Designing a minibinder against a streptococcal acetyltransferase

The target is a GNAT family acetyltransferase from Streptococcus, and the sequence shown may be one domain of it. The site combines the target's first strand with nearby helices and a loop, mixing hydrophobic patches, exposed backbone and several arginines.

Target sequence: MIRPARLSDCTQLVPLYADLGYPMEAAEIREILRNLLAQPDYAFLVMEEENQLLGFIVHTKLYFVERRGSYHRILALVVAKEHRHKGVATALVNAVKESAQRDGSKALALNSGINEQRRGAHAFYEQYGFEKGTFGFAYSLD

Starting binder, 93 residues: SSSLLDLDGLSSEELEFVIEDVLIEIAYMFRKLGFKDEKEQARLLEKVRKALRRPGAGKAHEAFQKWYDAAAFAPDPAKAIAELKALVKKFEQ

Folding the sequences together gives this model.
Amino acid sequence: MIRPARLSDCTQLVPLYADLGYPMEAAEIREILRNLLAQPDYAFLVMEEENQLLGFIVHTKLYFVERRGSYHRILALVVAKEHRHKGVATALVNAVKESAQRDGSKALALNSGINEQRRGAHAFYEQYGFEKGTFGFAYSLD
Amino acid sequence: SSSLLDLDGLSSEELEFVIEDVLIEIAYMFRKLGFKDEKEQARLLEKVRKALRRPGAGKAHEAFQKWYDAAAFAPDPAKAIAELKALVKKFEQ
């Protein structure tokens, strides 16, 4: 079952955050969830079976500035290592696609790293139907 | 999804912590659904708080959680709000 994250999920999210590459404690995850739940355009979705979290996806609605309309950006996607190859990632992206279609959004977008463990993620997104075509740039303010 | 939480076994402080989390989650869902009636939001949240403070509130808690789980995918936001109103009324007795 795919559902919105609850604040009580923070304990089970600990190993999933580690699998994403960002290990942190339950209290910090809870604070992140609390902040996201203050923002109606953000959604944190989990896939749960038998009281276990199999994976999660975080996305937000954004608006185009060069034309009318909106799209959803996927900010994070992770499947628990022990639950890979069960269609969890596809189900989570489908849930985002359906939410975007319901709100009249025209596209899904994401940024994915160019190396590391990202080659499997690139293949997944391309097989799903995403096109590569942009560079991401970041400027630290620290 | 989750098993029933035994709210009756919690201290008053622990219970209020659980209640506040439920209220935050429902308030998020009000904003997600585009429900903008602030007076009605406050009324509904207060009734949820009261329902969860009663002895034996585990079933109310489960029902509000199931509503929260499904509400993000509701094809009709107004119907989702009506369903919450019906739950609040059910647990006022």

All structures and outcomes here are computed predictions, and nothing was measured. Each step makes several swaps in the binder and is compared with the running best, initially the starting design. Target residues are marked as such, and all others belong to the binder.

1. Weaker or stronger in prediction: the binder with S3D+F73N? Result: Much weaker, with no reliable placement on the target. F73, on helix 3, normally rests against target I2, R3, P4 and L45, while loop residue S3 only grazes the target. Putting a small polar amide on that largely hydrophobic patch is the likelier cause.

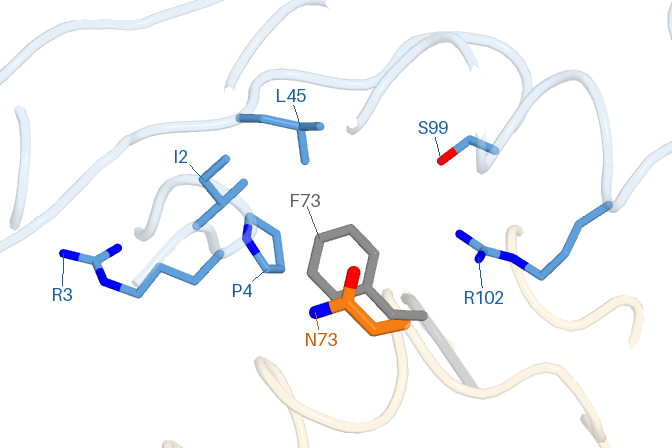
F73N overlaid on the earlier pose, with the old side chain gray, the new one orange and target residues, including I2, R3, P4 and L45, blue. Here and below, any dashes link polar atoms that lie close in one sampled model; only those that persist from model to model count as bonds in the text.

2. Does I24L+D69I cost us anything in predicted binding? Result: Yes, binding drops. On helix 1, L24 keeps target L7 but loses target L37. On helix 3, I69 lies against target R3 and P4 but gives up the salt bridge to target R6. Y28 also loses its hydrogen bond to the backbone of target Y42. Which change matters is unclear.

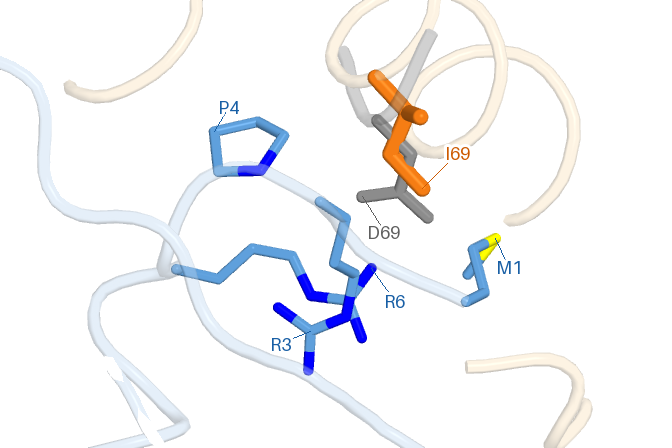
D69I beside target M1, R3, P4 and R6.

3. Consider K39E+Y68R. Does it raise, lower or preserve modelled binding? Result: Preserves it. K39, on helix 2, has no lasting target contact. Y68, on helix 3, covers target P4, A5 and R6 and hydrogen bonds to the backbone there, whereas R68 brings a like charge near target R6. The contacts do not explain why this is tolerated.

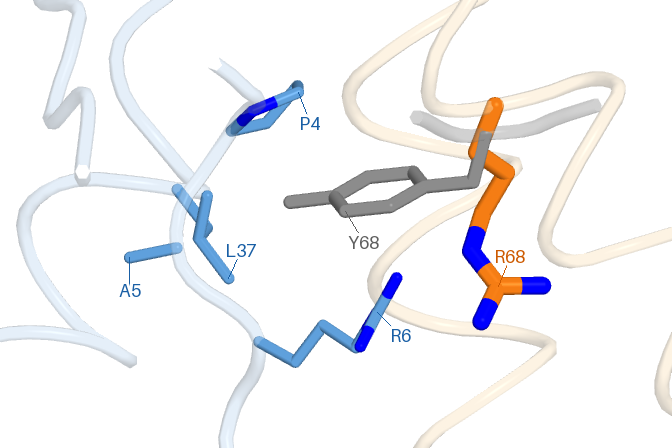
Y68R beside target P4, A5, R6 and L37.

4. Is the binder with S2A+D69E predicted to be weaker or stronger? Result: Neither. Glutamate keeps aspartate's charge, its contact with target R3 and its salt bridge to target R6, which plausibly explains the tie. Loop position 2 only brushes the target in either form.

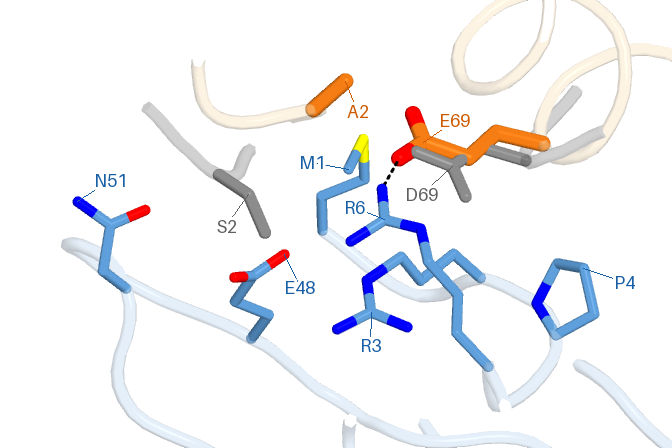
D69E and S2A with target R3, R6 and N51.

5. Does D21F+Y28W+A74V cost any modelled binding? Result: Yes, a great deal, and the complex becomes uncertain. On helix 1, D21 ordinarily touches target L7 and pairs with target R30, while Y28 lies on target L37 and bonds to the backbone of target Y42. Losing the charge or the hydroxyl could each matter. Loop residue A74 has no regular contact to lose.

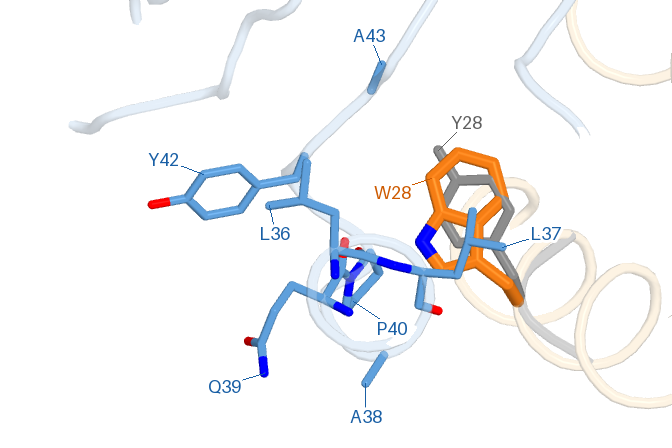
Y28W overlaid on the earlier pose, near target L37, P40 and Y42.

6. Consider Y28M+R31V+F73Q. Does it raise, lower or preserve predicted binding? Result: Lowers it sharply, leaving no dependable pose. Two aromatic contacts go, along with R31 of helix 1, which bonds to the backbone of target L37 and leans on target P40. With both contact helices altered, no single swap can be blamed.

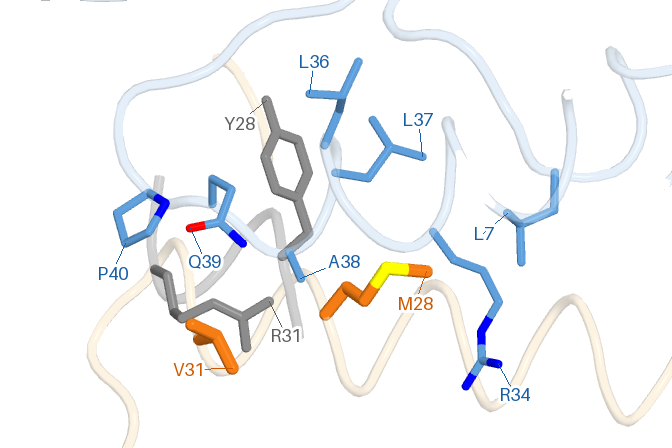
Y28M and R31V near target L37, A38 and P40.

7. Weaker or stronger in prediction: the binder with D69T+A72K+F73Y? Result: Much weaker, and its position is unresolved. All three swaps sit on helix 3, facing the target's first strand. Threonine removes the charge paired with target R6, lysine may crowd target P4 where alanine fits, and tyrosine adds a hydroxyl near target I2 and L45. Any could contribute.

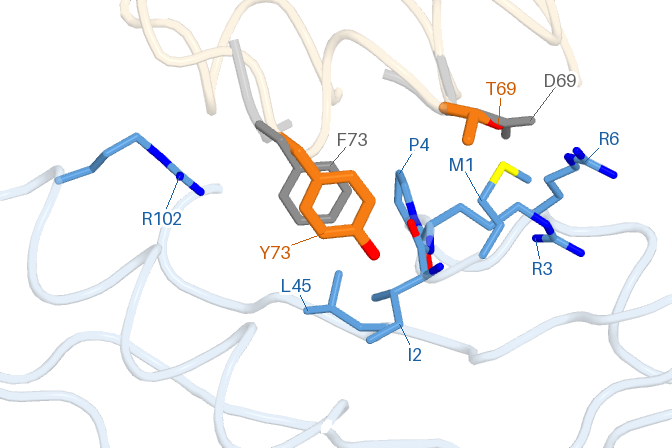
F73Y and D69T overlaid on the earlier pose, near target I2, R3, R6 and L45.

8. Does S1D+Q65L+F73G cost us anything in expected binding? Result: Yes, heavily, and no convincing complex forms. In the running best, S1 at the chain's tip skims the target, and Q65 on helix 3 lies against target R6. Glycine removes the whole side chain at 73, making lost hydrophobic contact a plausible cause.

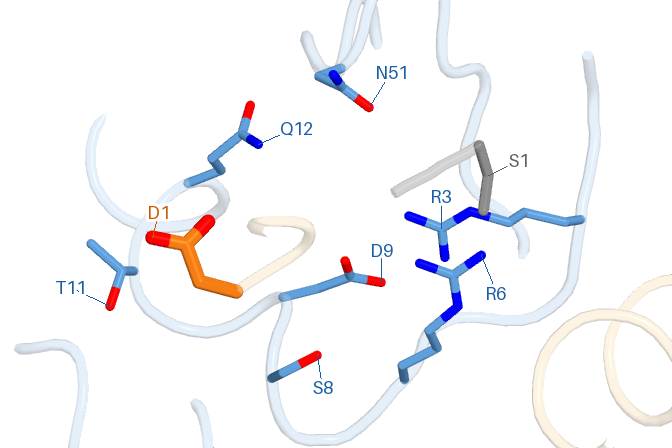
S1D overlaid on the earlier pose, near target R3, R6 and N51.

9. Consider S1T+Q65H+F73A. Does it raise, lower or preserve computed binding? Result: Lowers it greatly, again without a trustworthy pose. The same three positions change. Alanine is hydrophobic but probably too short to reach target I2 and L45, though the other swaps may share the blame.

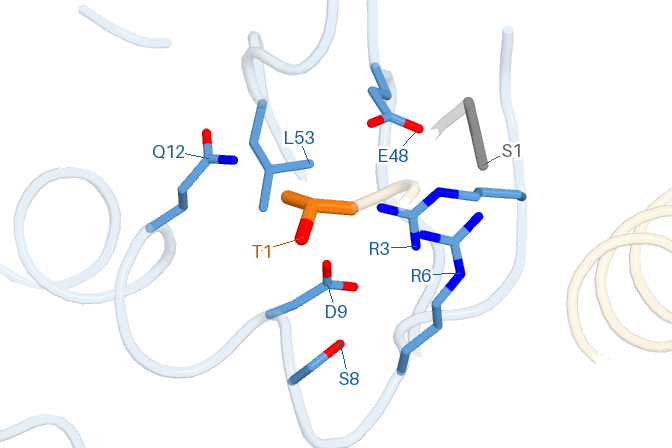
S1T overlaid on the earlier pose, near target R3, R6 and E48.

10. Is the binder with S2Y+Y28V+Y68L predicted to be weaker or stronger? Result: Far weaker, with no settled placement. Neither valine nor leucine can make a tyrosine's side-chain hydrogen bond to the target backbone. Positions 2 and 68 tolerate other swaps in steps 4 and 3, so suspicion falls on Y28V, without proof.

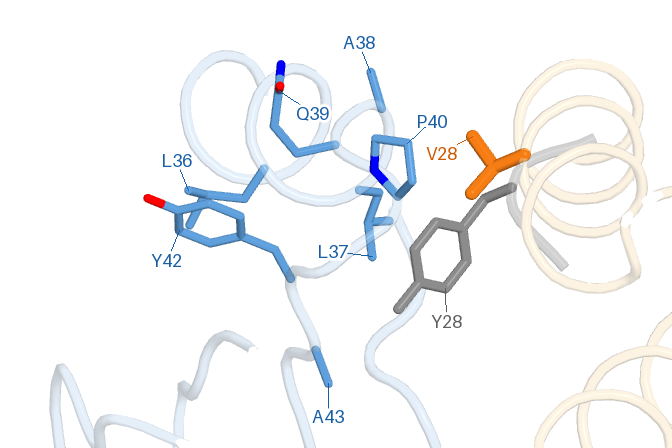
Y28V near target L37, P40 and Y42.

11. Does D21E+F73L cost any predicted binding? Result: Yes, binding weakens, although the binder still docks. E21 keeps target L7 and R30, and both it and E20 gain salt bridges to target R34. L73, however, only grazes target I2 and R102. The added charge pairs apparently cannot make up for the ring's lost packing.

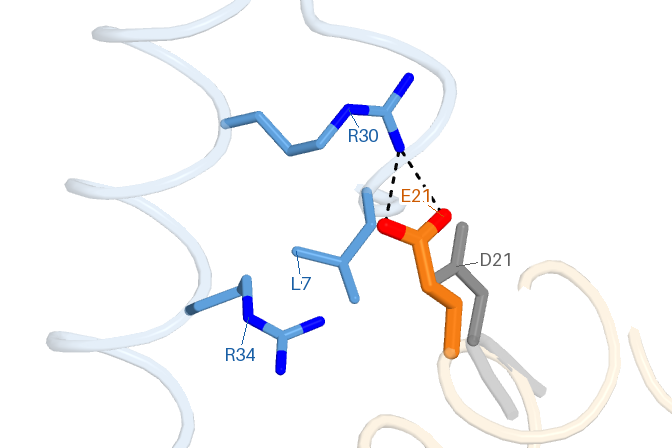
D21E with target L7, R30 and R34.

12. Consider S1G+D21E. Does it raise, lower or preserve modelled binding? Result: Preserves it. E21 retains the contacts of D21, G1 makes a backbone hydrogen bond to target N51, and E20 pairs with target R34. Because D21E is tolerated here, F73L is the likelier cause of the loss in step 11.

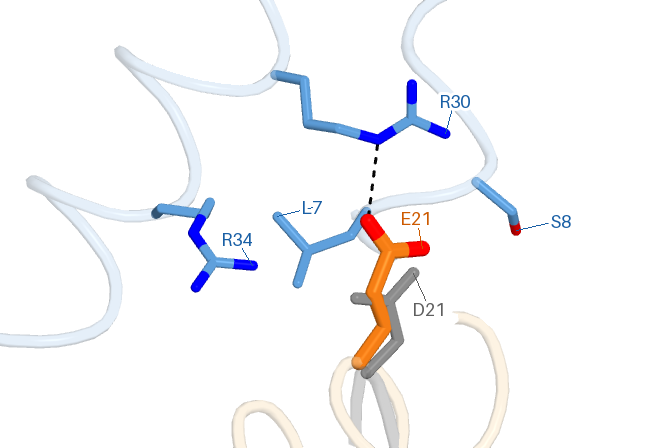
D21E with target L7, S8, R30 and R34.

13. Weaker or stronger in prediction: the binder with L5S+I24E+E38L? Result: Neither. Positions 5, in a loop, and 38, on helix 2, stay off the interface. E24 keeps target L7 and trades target L37 for a salt bridge to target R34. Surrounding contacts shift as in step 2, so the new charge pair may be compensating for those lost.

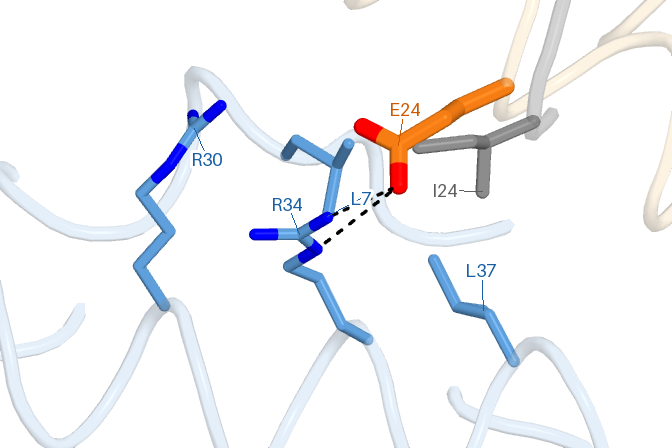
I24E with target L7, R30, R34 and L37.

14. Does E62D+F91Y cost us anything in predicted binding? Result: No, it gains binding, and both swaps are carried into a new running best. Neither position 62 on helix 3 nor 91 on helix 4 holds a target contact before or after. The contacts do not explain the gain, though an effect on the binder's own fold is possible.

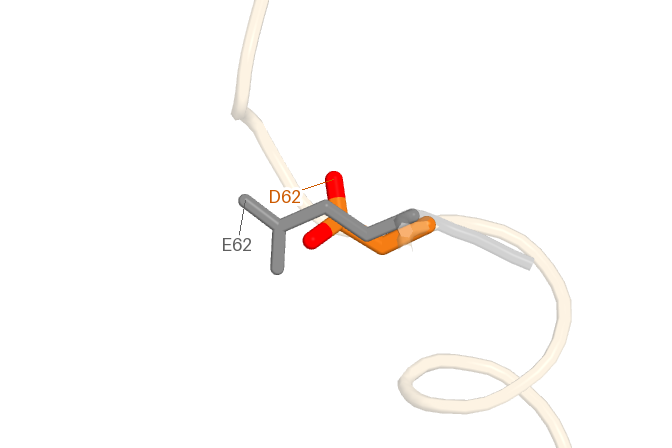
E62D, with no target residue near enough to draw.

15. Consider E20D+D69F+A82E. Does it raise, lower or preserve expected binding? Result: Preserves it, and the swaps are not kept. F69 spreads over target M1, R3, P4 and R6, perhaps offsetting the lost salt bridge, while Y68 loses its packing against target A5. Positions 20, on helix 1, and 82, on helix 4, make no lasting contact.

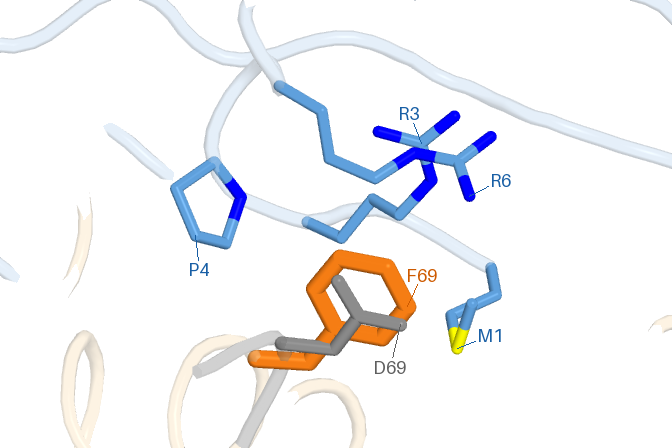
D69F beside target M1, R3, P4 and R6.

16. Is the binder with S1H+D21V+Q65T predicted to be weaker or stronger? Result: Much weaker, with no credible docking. Valine cannot pair with target R30 as D21 does, and threonine has less reach than Q65 toward target R6. S1 offers only glancing contacts. Together with step 5, this suggests that the acid at 21 matters, though neither step isolates it.

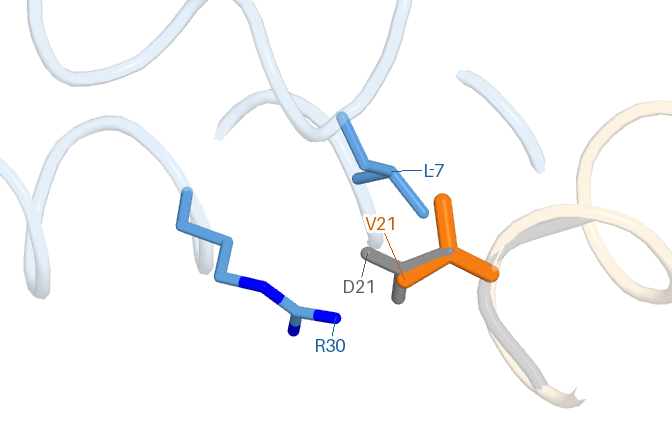
D21V overlaid on the earlier pose, near target L7 and R30.

17. Does D69F+P75K+L84I cost any modelled binding? Result: No, binding improves, and all three swaps join the running best. F69 again replaces a salt bridge with packing across target M1, R3, P4 and R6, as Y68 loses packing against target A5 and R6. Loop residue K75 newly brushes target R102, and position 84 on helix 4 remains off the interface. D69F also appears in the tie of step 15, so it cannot take the credit alone.

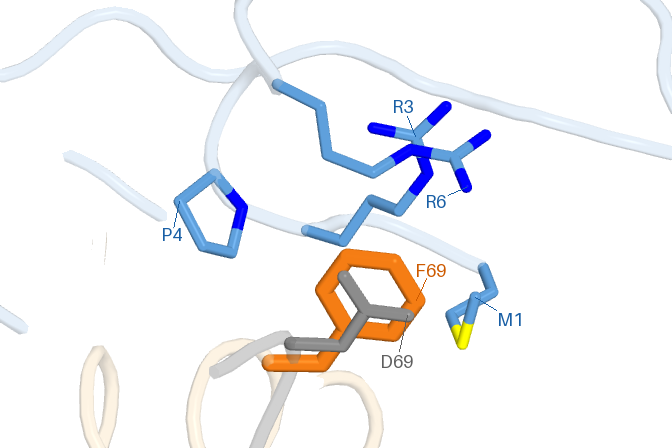
D69F with target M1, R3, P4 and R6.

18. Consider E25Y+R31M+F73E. Does it raise, lower or preserve predicted binding? Result: Lowers it severely, and the binder cannot be placed reliably. E25, on helix 1, normally touches target R6 and bonds to the backbone of target L7, while R31 bonds to that of target L37. The swaps probably disrupt both bonds while putting a charge against hydrophobic target I2 and L45.

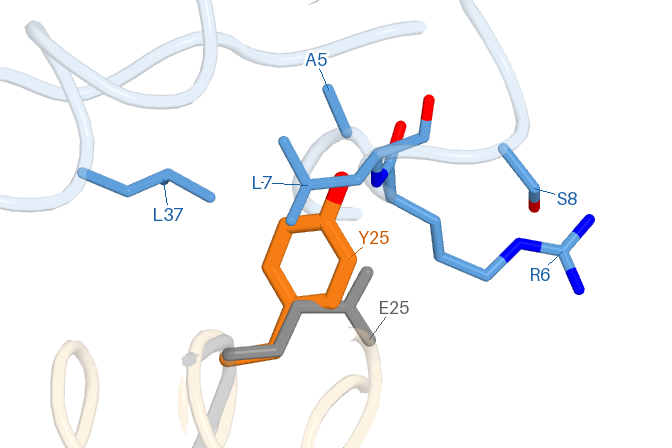
E25Y overlaid on the earlier pose, near target R6, L7 and S8.

The best design overall comes from step 17 and carries E62D+D69F+P75K+L84I+F91Y. It is predicted to bind far better than the start, with a confidently modelled interface.

Final binder: SSSLLDLDGLSSEELEFVIEDVLIEIAYMFRKLGFKDEKEQARLLEKVRKALRRPGAGKAHDAFQKWYFAAAFAKDPAKAIAEIKALVKKYEQ

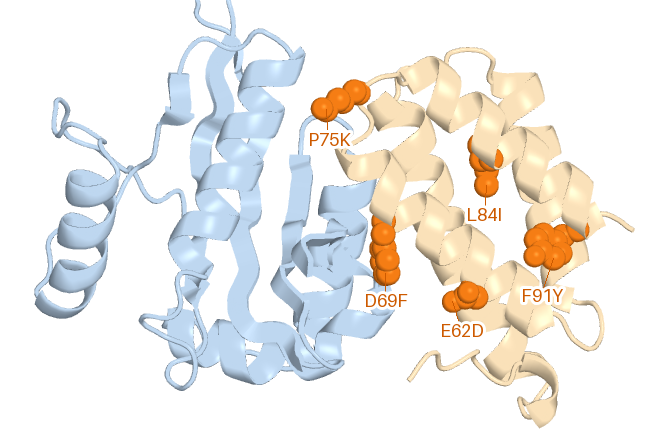
The final complex, with the target pale blue, the binder pale orange and side chains that differ from the start as orange spheres.

The predictions favor a binder that holds this target with two helices. On helix 3, they favor phenylalanine at 73 against target I2, R3 and L45. Every variant replacing it fares worse, even with leucine or tyrosine, although each carries other swaps. Position 69 accepts an acid paired with target R6 or, as in the best design, a phenylalanine lying along the strand. That design also keeps a small A72 against target P4, and hydrogen bonds from Q65 to target R6 and from Y68 to the backbone of target A5, though arginine is tolerated at 68.

On helix 1, the predictions favor aspartate or glutamate at 21 facing target R30, which F17 also touches, and isoleucine or glutamate at 24 against target L7. E25, Y28, R31 and K32 supply hydrogen bonds to the target's backbone. On the evidence of these combined swaps, the changes to avoid are a hydrophobic residue at 21 and the replacement of Y28 or F73.